Biochemist: What is the target?

Structural biologist: The sulfur carrier subunit of molybdopterin synthase, from an unclassified Chloroflexota bacterium. The site spans strands, neighbouring loops, a bit of helix and the C-terminal tail.

Biochemist: The target sequence is: MARLRIPTVLRPLAGGAAVVDVPAGSLGSLREAIRGGYPALAERVYGSDGRVREFVSVFVDGEDARDLGDDRPIGEGSEVVLLPAISGGA

Our starting antibody Fv is: VH: QVQLVESGGGSVQPGRSLRLSCEASGFTFSDYLMHWVRQPPGKGLEWVSSINPDGSTTAYADSVKGRFTISRDNARNSLYLQMNSLRLEDTAFYYCAKDFRPSSRNLADPGYWGQGTLVTVSS VL: QSVLTQPPSASGTPGQRVTISCSGSSSNDNFVFVYWYQQLPGTAPKLLIYRNNSRQSGVPDRFSGSRSGTSASLAISGLRSEDEADYYCAANDIDVPLSAVFGTGTKVTVL

Predicted complex (target, then binder):
């Protein structure tokens, strides 16, 4: 299992959890797991095209998901972090 | 090679102002978050402030909010810290630091540091 | 409020292993990634370890980082006299964009 860390502002969309376990796999399978288990959270994080929305950042083991493809591995013990985005960042 | 050179430190009385500058070279300055970190003589490190690449978003430690202002001039490769209403406890070496990664939207990672400039607040 | 606590000091003889802890005082997982810095006397801090366990370029492999939950650790194996320095952990708070928190610092003495 990998871990999904959730900022306080998004926790109501994940039943109040600060951390949830998610299946290992890929960045693409992570998105589908979130859509299946936490649909309100998924709507806040992902657009209809599957890309991360502008006001949230997703980090996989310290790498920004915007720089990664759907095939990026999410291993056992991986840390996935949701962060509120900062407007104006390039 | 990354170079960061701080300036503008000095001795001032409480309640006065100072402006620190940091001149950057050896990297594309406008791609990186920049930070100020301070260290009172003989004491530990304390994060002061950060600014995103285009300067539109800033963050401050609670101890300096409302008194200090971080800014940057990407055309001059310069980072600034305006320090108003200075107090005795603001006495420290002030380091300019470049974020380790370009364009990290929300994650501050001070990776390369200047040598610091000393600010002394005393009557 | 987020606080990173380190022991104030650690010591060893040349060749020994020294371990420095870094722990959050809060009861939750608000800290994201942990970084480690070395500060030699009279110098600016130098990044050693980023994102819990990745070594910065040019850092010897006798420096290693690890993390378990809200605790992180820096290990220095094969201790050398040039390792005598202050060491700081740092981390990001998930709820405070662009912020960083530094640990309280550990002075390592080589006996």
């Amino acid at each position: 299992m990998a871990r999904l860390r959730i900022p306080t502002v998004l926790r109501p969309l994940a039943g109040g959890a600060a951390v949830v376990d998610v299946p290992a796999g890929s960045l693409g399978s992570l998105r589908e797991a979130i859509r299946g288990g936490y649909p309100a959270l998924a709507e806040r994080v992902y657009g209809s095209d599957g890309r991360v929305r502008e006001f949230v950042s997703v980090f996989v083991d310290g790498e920004d998901a915007r720089d990664l493809g759907d095939d990026r591995p999410i291993g056992e013990g991986s840390e996935v972090v949701l962060l509120p985005a900062i407007s104006g960042g390039a | 090679q990354v170079q960061l050179v701080e300036s503008g430190g000095g001795s001032v009385q409480p309640g006065r102002s100072l402006r620190l500058s940091c001149e950057a070279s050896g990297f594309t300055f406008s791609d990186y978050l920049m930070h100020w970190v301070r260290q009172p003589p003989g004491k530990g490190l304390e994060w002061v402030s950060s600014i995103n690449p285009d300067g539109s978003t800033t963050a401050y430690a609670d101890s300096v909010k409302g008194r200090f202002t971080i800014s940057r001039d990407n055309a001059r490769n310069s980072l600034y810290l305006q320090m108003n209403s200075l107090r005795l406890e603001d006495t420290a070496f002030y380091y300019c630091a470049k974020d380790f990664r370009p364009s990290s939207r929300n994650l501050a990672d001070p990776g390369y540091w200047g040598q610091g400039t000393l600010v002394t607040v005393s009557s | 409020q987020s606080v990173l606590t380190q022991p104030p000091s650690a010591s060893g003889t040349p060749g020994q292993r020294v371990t420095i802890s870094c722990s959050g005082s809060s009861s939750n997982d608000n800290f994201v990634f942990v970084y480690w810095y070395q500060q030699l006397p009279g110098t600016a801090p130098k990044l050693l370890i980023y994102r819990n366990n990745s070594r910065q370029s040019g850092v010897p492999d006798r420096f290693s980082g690890s993390r378990s939950g809200t605790s992180a650790s820096l290990a220095i194996s094969g201790l050398r006299s040039e390792d005598e320095a202050d060491y700081y952990c740092a981390a990001n708070d998930i709820d405070v964009p662009l912020s960083a928190v530094f640990g309280t610092g550990t002075k390592v003495t080589v006996l």

Structural biologist: Every structure and outcome here is computed, with nothing measured at the bench. Numbering runs sequentially along each chain. Antibody residues are marked heavy or light; the rest are the target's.

Biochemist: The starting design is our incumbent. What about tyrosine in place of light Asp29, in CDR-L1?

Structural biologist: It is predicted to be harmless, but no better, so the incumbent stays. Aspartate makes a salt bridge and backbone hydrogen bond with Arg5 and touches Val19; tyrosine only grazes Arg5. That bridge seems dispensable.

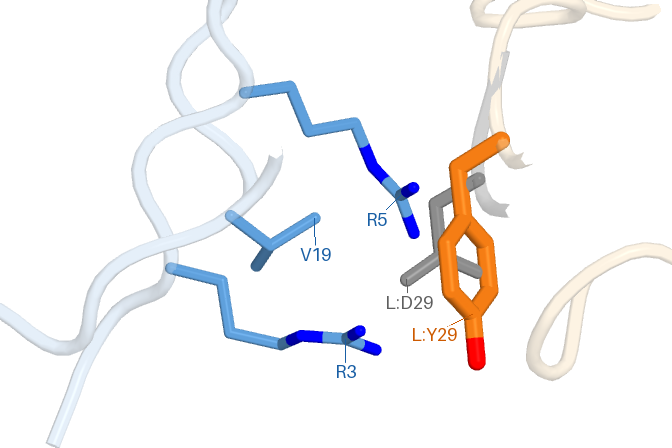
Tyrosine in place of light Asp29 near Arg5 and Val19, with the old side chain gray, the new orange and target residues blue. Here and below, any dashes link polar atoms that lie close in one sampled model; the discussion ignores those that don't recur across predictions.

Biochemist: And tyrosine in place of light Ile94, in CDR-L3?

Structural biologist: That is expected to hurt and is dropped. Isoleucine nestles among Arg5, Ile6, Pro7, Val81 and Leu83, whereas tyrosine yields no reliable pose. This largely hydrophobic patch may be selective about shape.

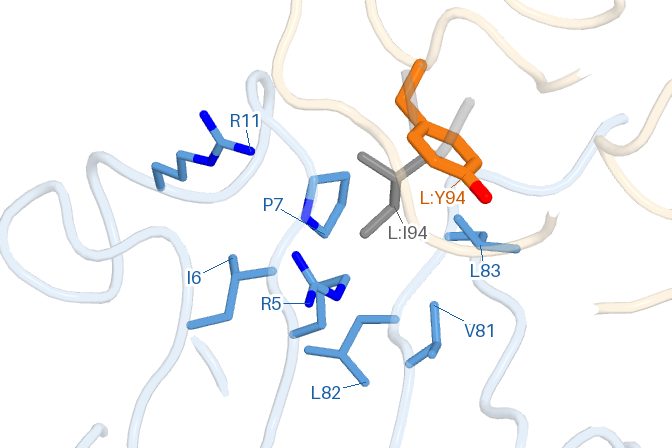
Tyrosine in place of light Ile94, with Ile6, Pro7, Val81 and Leu83.

Biochemist: Lysine in place of light Ser54, in CDR-L2?

Structural biologist: It is expected to help greatly and makes a new incumbent. Serine has no lasting contact; lysine reaches Asp61's backbone with a hydrogen bond and lies against Gly62. Its length and charge plausibly suit this acidic loop. The pose also shifts: light Arg67 pairs with Glu79, while light Asp29 loses its salt bridge.

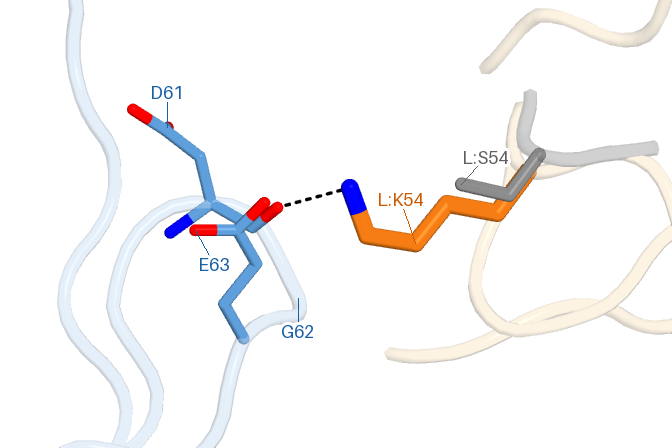
Lysine in place of light Ser54 beside Asp61, Gly62 and Glu63, with the old binder laid onto the new pose.

Biochemist: Serine in place of light Phe33, aspartate in place of light Lys54 and isoleucine in place of light Leu98?

Structural biologist: The set is predicted to be very harmful and is rejected. No dependable pose emerges. Serine removes a ring covering Phe59, Gly62 and Val81, aspartate could repel the acidic loop, and the leucine being replaced touches Ile86. Blame cannot be apportioned.

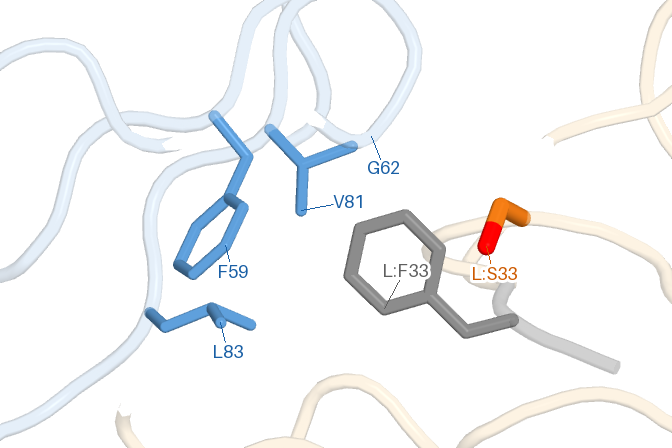
Serine in place of light Phe33, with Phe59, Gly62 and Val81.

Biochemist: In CDR-H3, tryptophan in place of heavy Arg105 and isoleucine in place of heavy Pro110?

Structural biologist: Together they are expected to help, and both stay. Heavy 105 trades a salt bridge with Glu54 for packing against Asp64 and Arg66. Heavy 110 has no steady contact either way. The broad ring may contribute, but neither change is isolated.

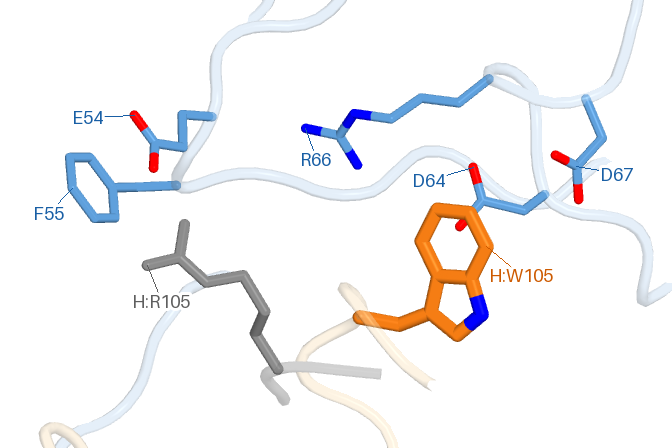
Tryptophan in place of heavy Arg105, near Glu54, Asp64 and Arg66.

Biochemist: Alanine in place of heavy Thr57, glycine in place of heavy Asn106 and proline in place of heavy Leu107?

Structural biologist: This trio is predicted to be helpful and joins the incumbent. Alanine leaves Ile86 and brushes Ser87, glycine gives up a hydrogen bond to the target's Ser57, and proline keeps leucine's contacts with Phe59 and Leu83. Heavy Arg101 gains a salt bridge with Asp64. Perhaps glycine and proline reshape CDR-H3, though the credit is collective.

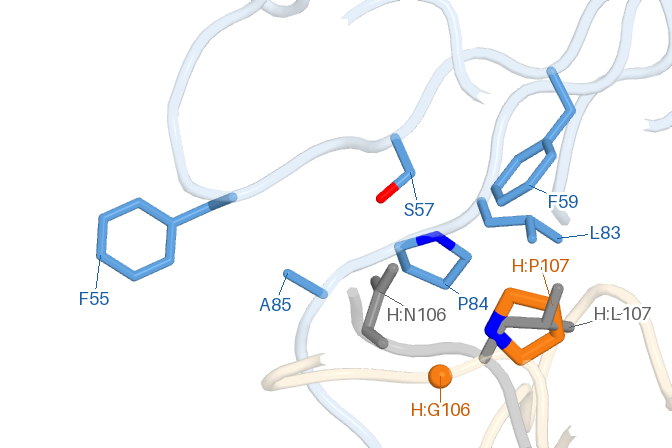
Glycine in place of heavy Asn106 and proline in place of heavy Leu107, near the target's Ser57, Phe59 and Leu83.

Biochemist: Tyrosine in place of both heavy Ser56 and light Phe33, plus asparagine in place of light Pro97?

Structural biologist: They are expected to hurt badly and are discarded. Heavy 56 stays out of steady contact, and light 33 keeps its partners. Light 97 swaps packing on Leu83 and Pro84 for a hydrogen bond to Pro84's backbone. The contacts reveal no clear culprit.

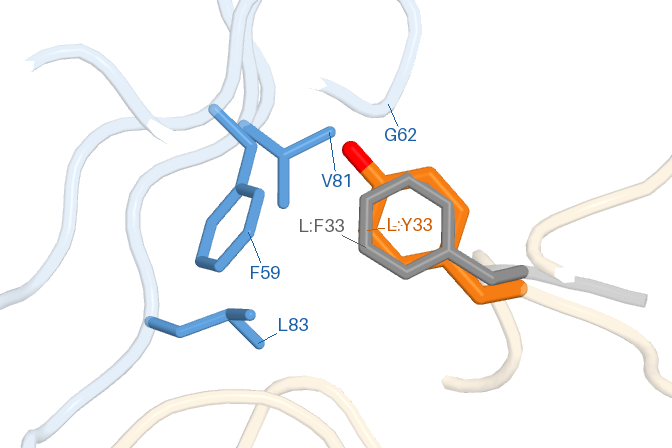
Tyrosine in place of light Phe33, with Phe59, Gly62 and Val81.

Biochemist: What about tyrosine in place of light Phe33 alone?

Structural biologist: Even alone it is predicted to be very harmful, so phenylalanine stays. The ring still meets Phe59 and Gly62 but loses Val81. Since that contact survives in the previous round, the likelier trouble is a hydroxyl ill suited to this nonpolar surface.

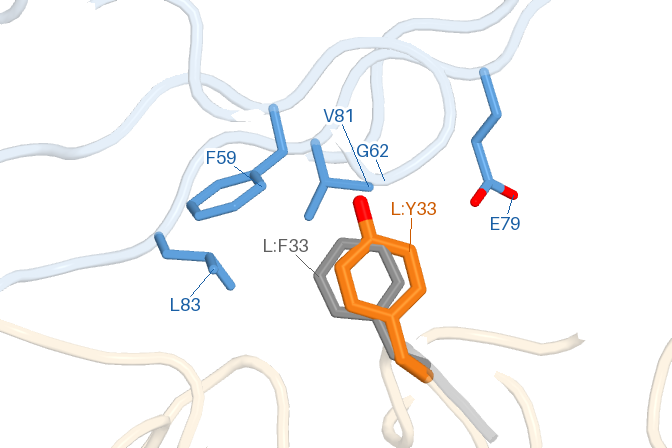
Tyrosine in place of light Phe33, with Phe59, Gly62, Glu79 and Val81.

Biochemist: Valine in place of light Asn92, in CDR-L3?

Structural biologist: This change is expected to help and is carried forward. Neither side chain steadily touches the target, so the effect is presumably indirect, perhaps through loop shape. Elsewhere, light Val32 moves from Leu83 to Arg5, and light Arg67 regains its bridge to Glu79.

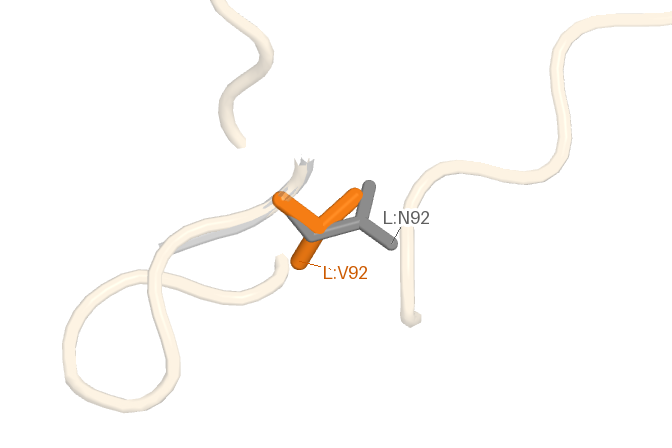
Valine in place of light Asn92, with no target residue close enough to draw.

Biochemist: Serine in place of heavy Arg101, with tyrosine in place of light Phe33?

Structural biologist: The pair is predicted to be harmful, and the incumbent holds. Serine forfeits the Asp64 salt bridge, and tyrosine again loses Val81. Tyrosine could account for the setback, leaving the bridge's worth unclear.

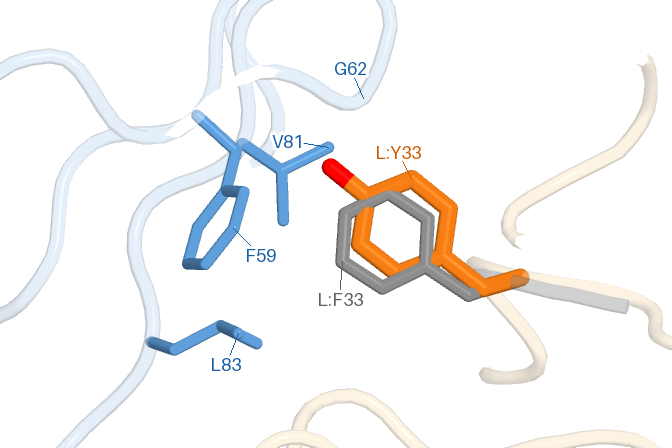
Tyrosine in place of light Phe33, beside Phe59, Val81 and Leu83.

Biochemist: Isoleucine in place of light Asp95, in CDR-L3?

Structural biologist: It is expected to hurt severely and is dropped. Aspartate hydrogen-bonds to both the backbone and side chain of Thr8, in a helix. Isoleucine's side chain can do neither and merely skims Ile86. Light Lys54 also loses a salt bridge it now makes with Glu63, suggesting that the aspartate anchors the wider interface.

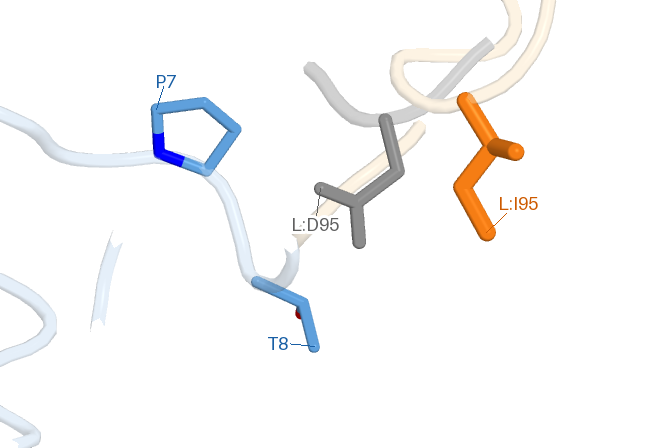
Isoleucine in place of light Asp95, with Pro7 and Thr8.

Biochemist: Serine in place of heavy Arg101 and leucine in place of light Asp95?

Structural biologist: These are predicted to be very harmful too, and neither stays. The Asp64 bridge and Thr8 hydrogen bonds disappear. Although the changes come together, the result fits a need for a hydrogen-bond acceptor at light 95.

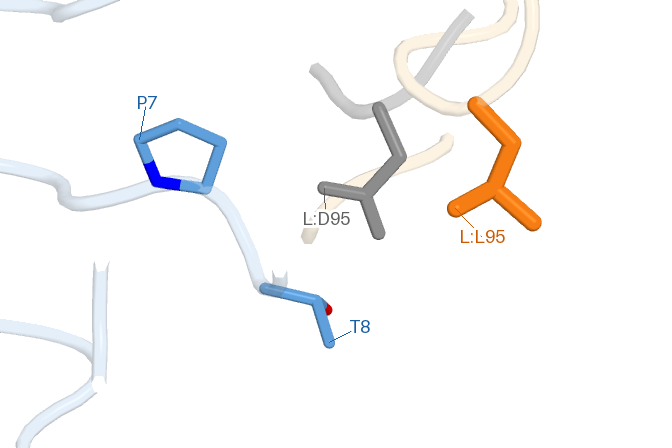
Leucine in place of light Asp95, with Pro7 and Thr8.

Biochemist: Serine in place of heavy Ala57, in CDR-H2?

Structural biologist: The change is predicted to be harmless, without gain, so alanine remains. Alanine rests against Ser87 in the tail, while serine hardly reaches it. Either small residue seems acceptable.

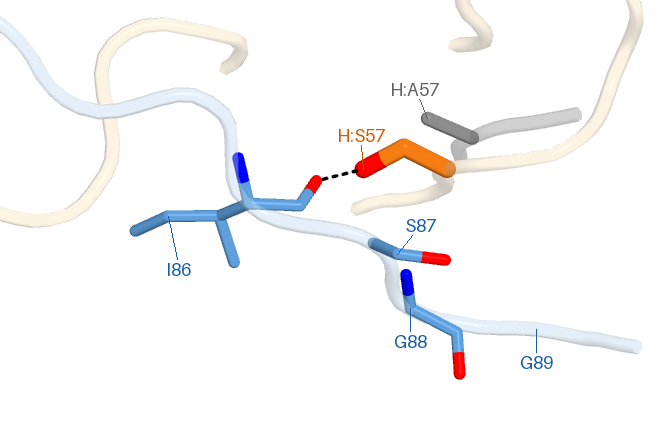
Serine in place of heavy Ala57, near Ile86, Ser87 and Gly88.

Biochemist: Glutamine in place of heavy Pro107, serine in place of light Phe33 and valine in place of light Ile94?

Structural biologist: This combination is expected to hurt greatly and is rejected. No trustworthy pose remains. The original residues jointly cover Phe59, Val81 and Leu83, so smaller or more polar replacements probably erode the hydrophobic core, in unknown shares.

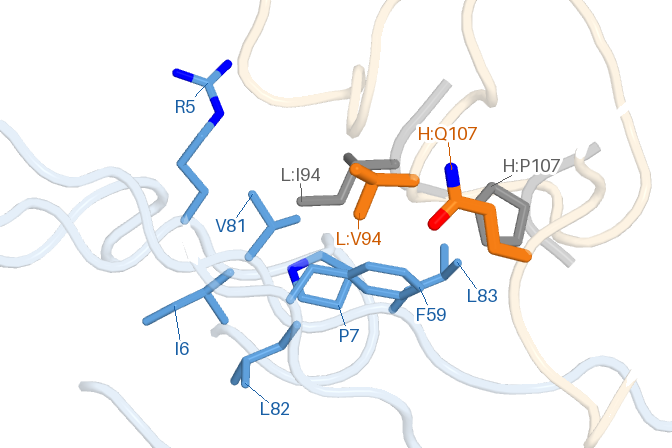
Valine in place of light Ile94 and glutamine in place of heavy Pro107, with Phe59, Val81 and Leu83.

Biochemist: Isoleucine in place of heavy Thr58, serine in place of light Asp95 and glutamine in place of light Pro97?

Structural biologist: Together they are predicted to be very harmful, so none is kept. Heavy 58 loses backbone hydrogen bonds to Gly88 and Gly89, light 97 leaves Leu83 and Pro84, and serine, though polar, scarcely reaches Thr8. Any of these losses could contribute.

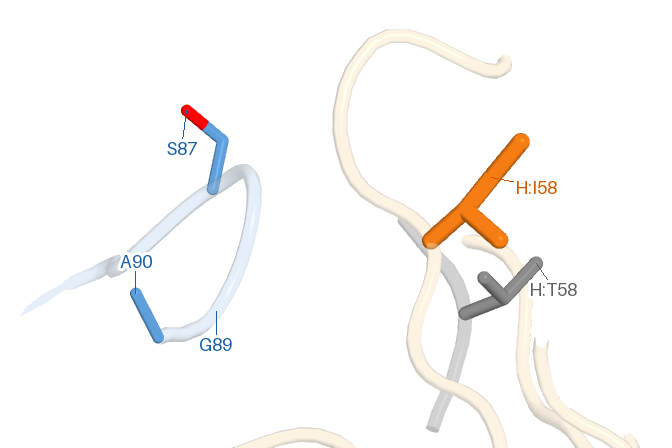
Isoleucine in place of heavy Thr58, near Ser87, Gly89 and Ala90.

Biochemist: Serine in place of light Arg51, in CDR-L2?

Structural biologist: That is expected to hurt, so arginine stays. It lies against Phe59 and Gly62 and hydrogen-bonds to Gly62's backbone. Serine, apparently too short, only brushes Gly62, and heavy Arg101 loses its Asp64 bridge.

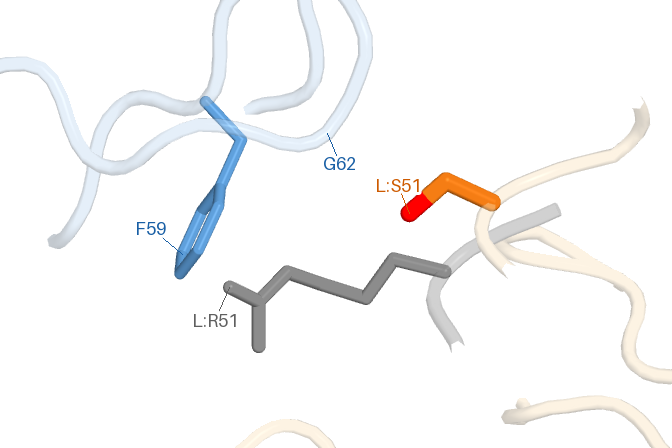
Serine in place of light Arg51, with Phe59 and Gly62.

Biochemist: Which design comes out best?

Structural biologist: The incumbent from round nine, with a confidently modelled interface and far better predicted binding than the start. It carries heavy Ala57, Trp105, Gly106, Pro107 and Ile110, and light Lys54 and Val92.

Its sequence is: VH: QVQLVESGGGSVQPGRSLRLSCEASGFTFSDYLMHWVRQPPGKGLEWVSSINPDGSATAYADSVKGRFTISRDNARNSLYLQMNSLRLEDTAFYYCAKDFRPSSWGPADIGYWGQGTLVTVSS VL: QSVLTQPPSASGTPGQRVTISCSGSSSNDNFVFVYWYQQLPGTAPKLLIYRNNKRQSGVPDRFSGSRSGTSASLAISGLRSEDEADYYCAAVDIDVPLSAVFGTGTKVTVL

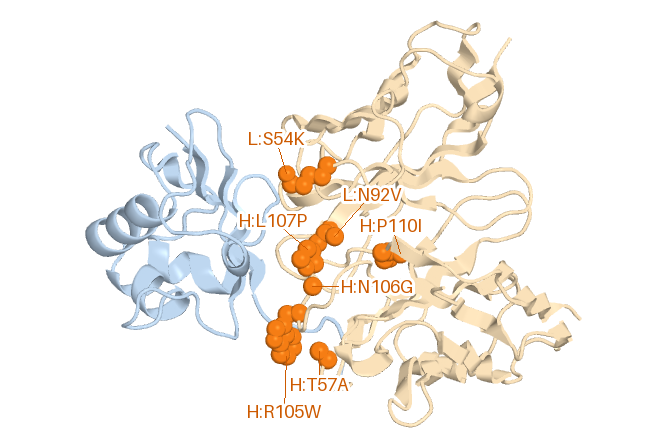
The final complex, with the target pale blue, the binder pale orange and side chains differing from the start as orange spheres.

Biochemist: So what does this target want?

Structural biologist: The predictions favor close nonpolar packing over Phe59, Val81 and Leu83, supplied by light Phe33, light Ile94 and heavy Pro107. They favor aspartate at light 95 for Thr8, and long, positive side chains at light 51 and 54 for the loop from Asp61 to Glu63. Valine is preferred at light 92, behind the interface. Heavy Trp105, finally lying on Phe55 and Ala85, and heavy Thr58 and light Pro97 along the tail have support only from grouped changes.

Light 29 and heavy 57 show some latitude. The predictions argue against tyrosine at light 33 or 94, a hydrophobic residue at light 95, and shortening light Arg51 to serine.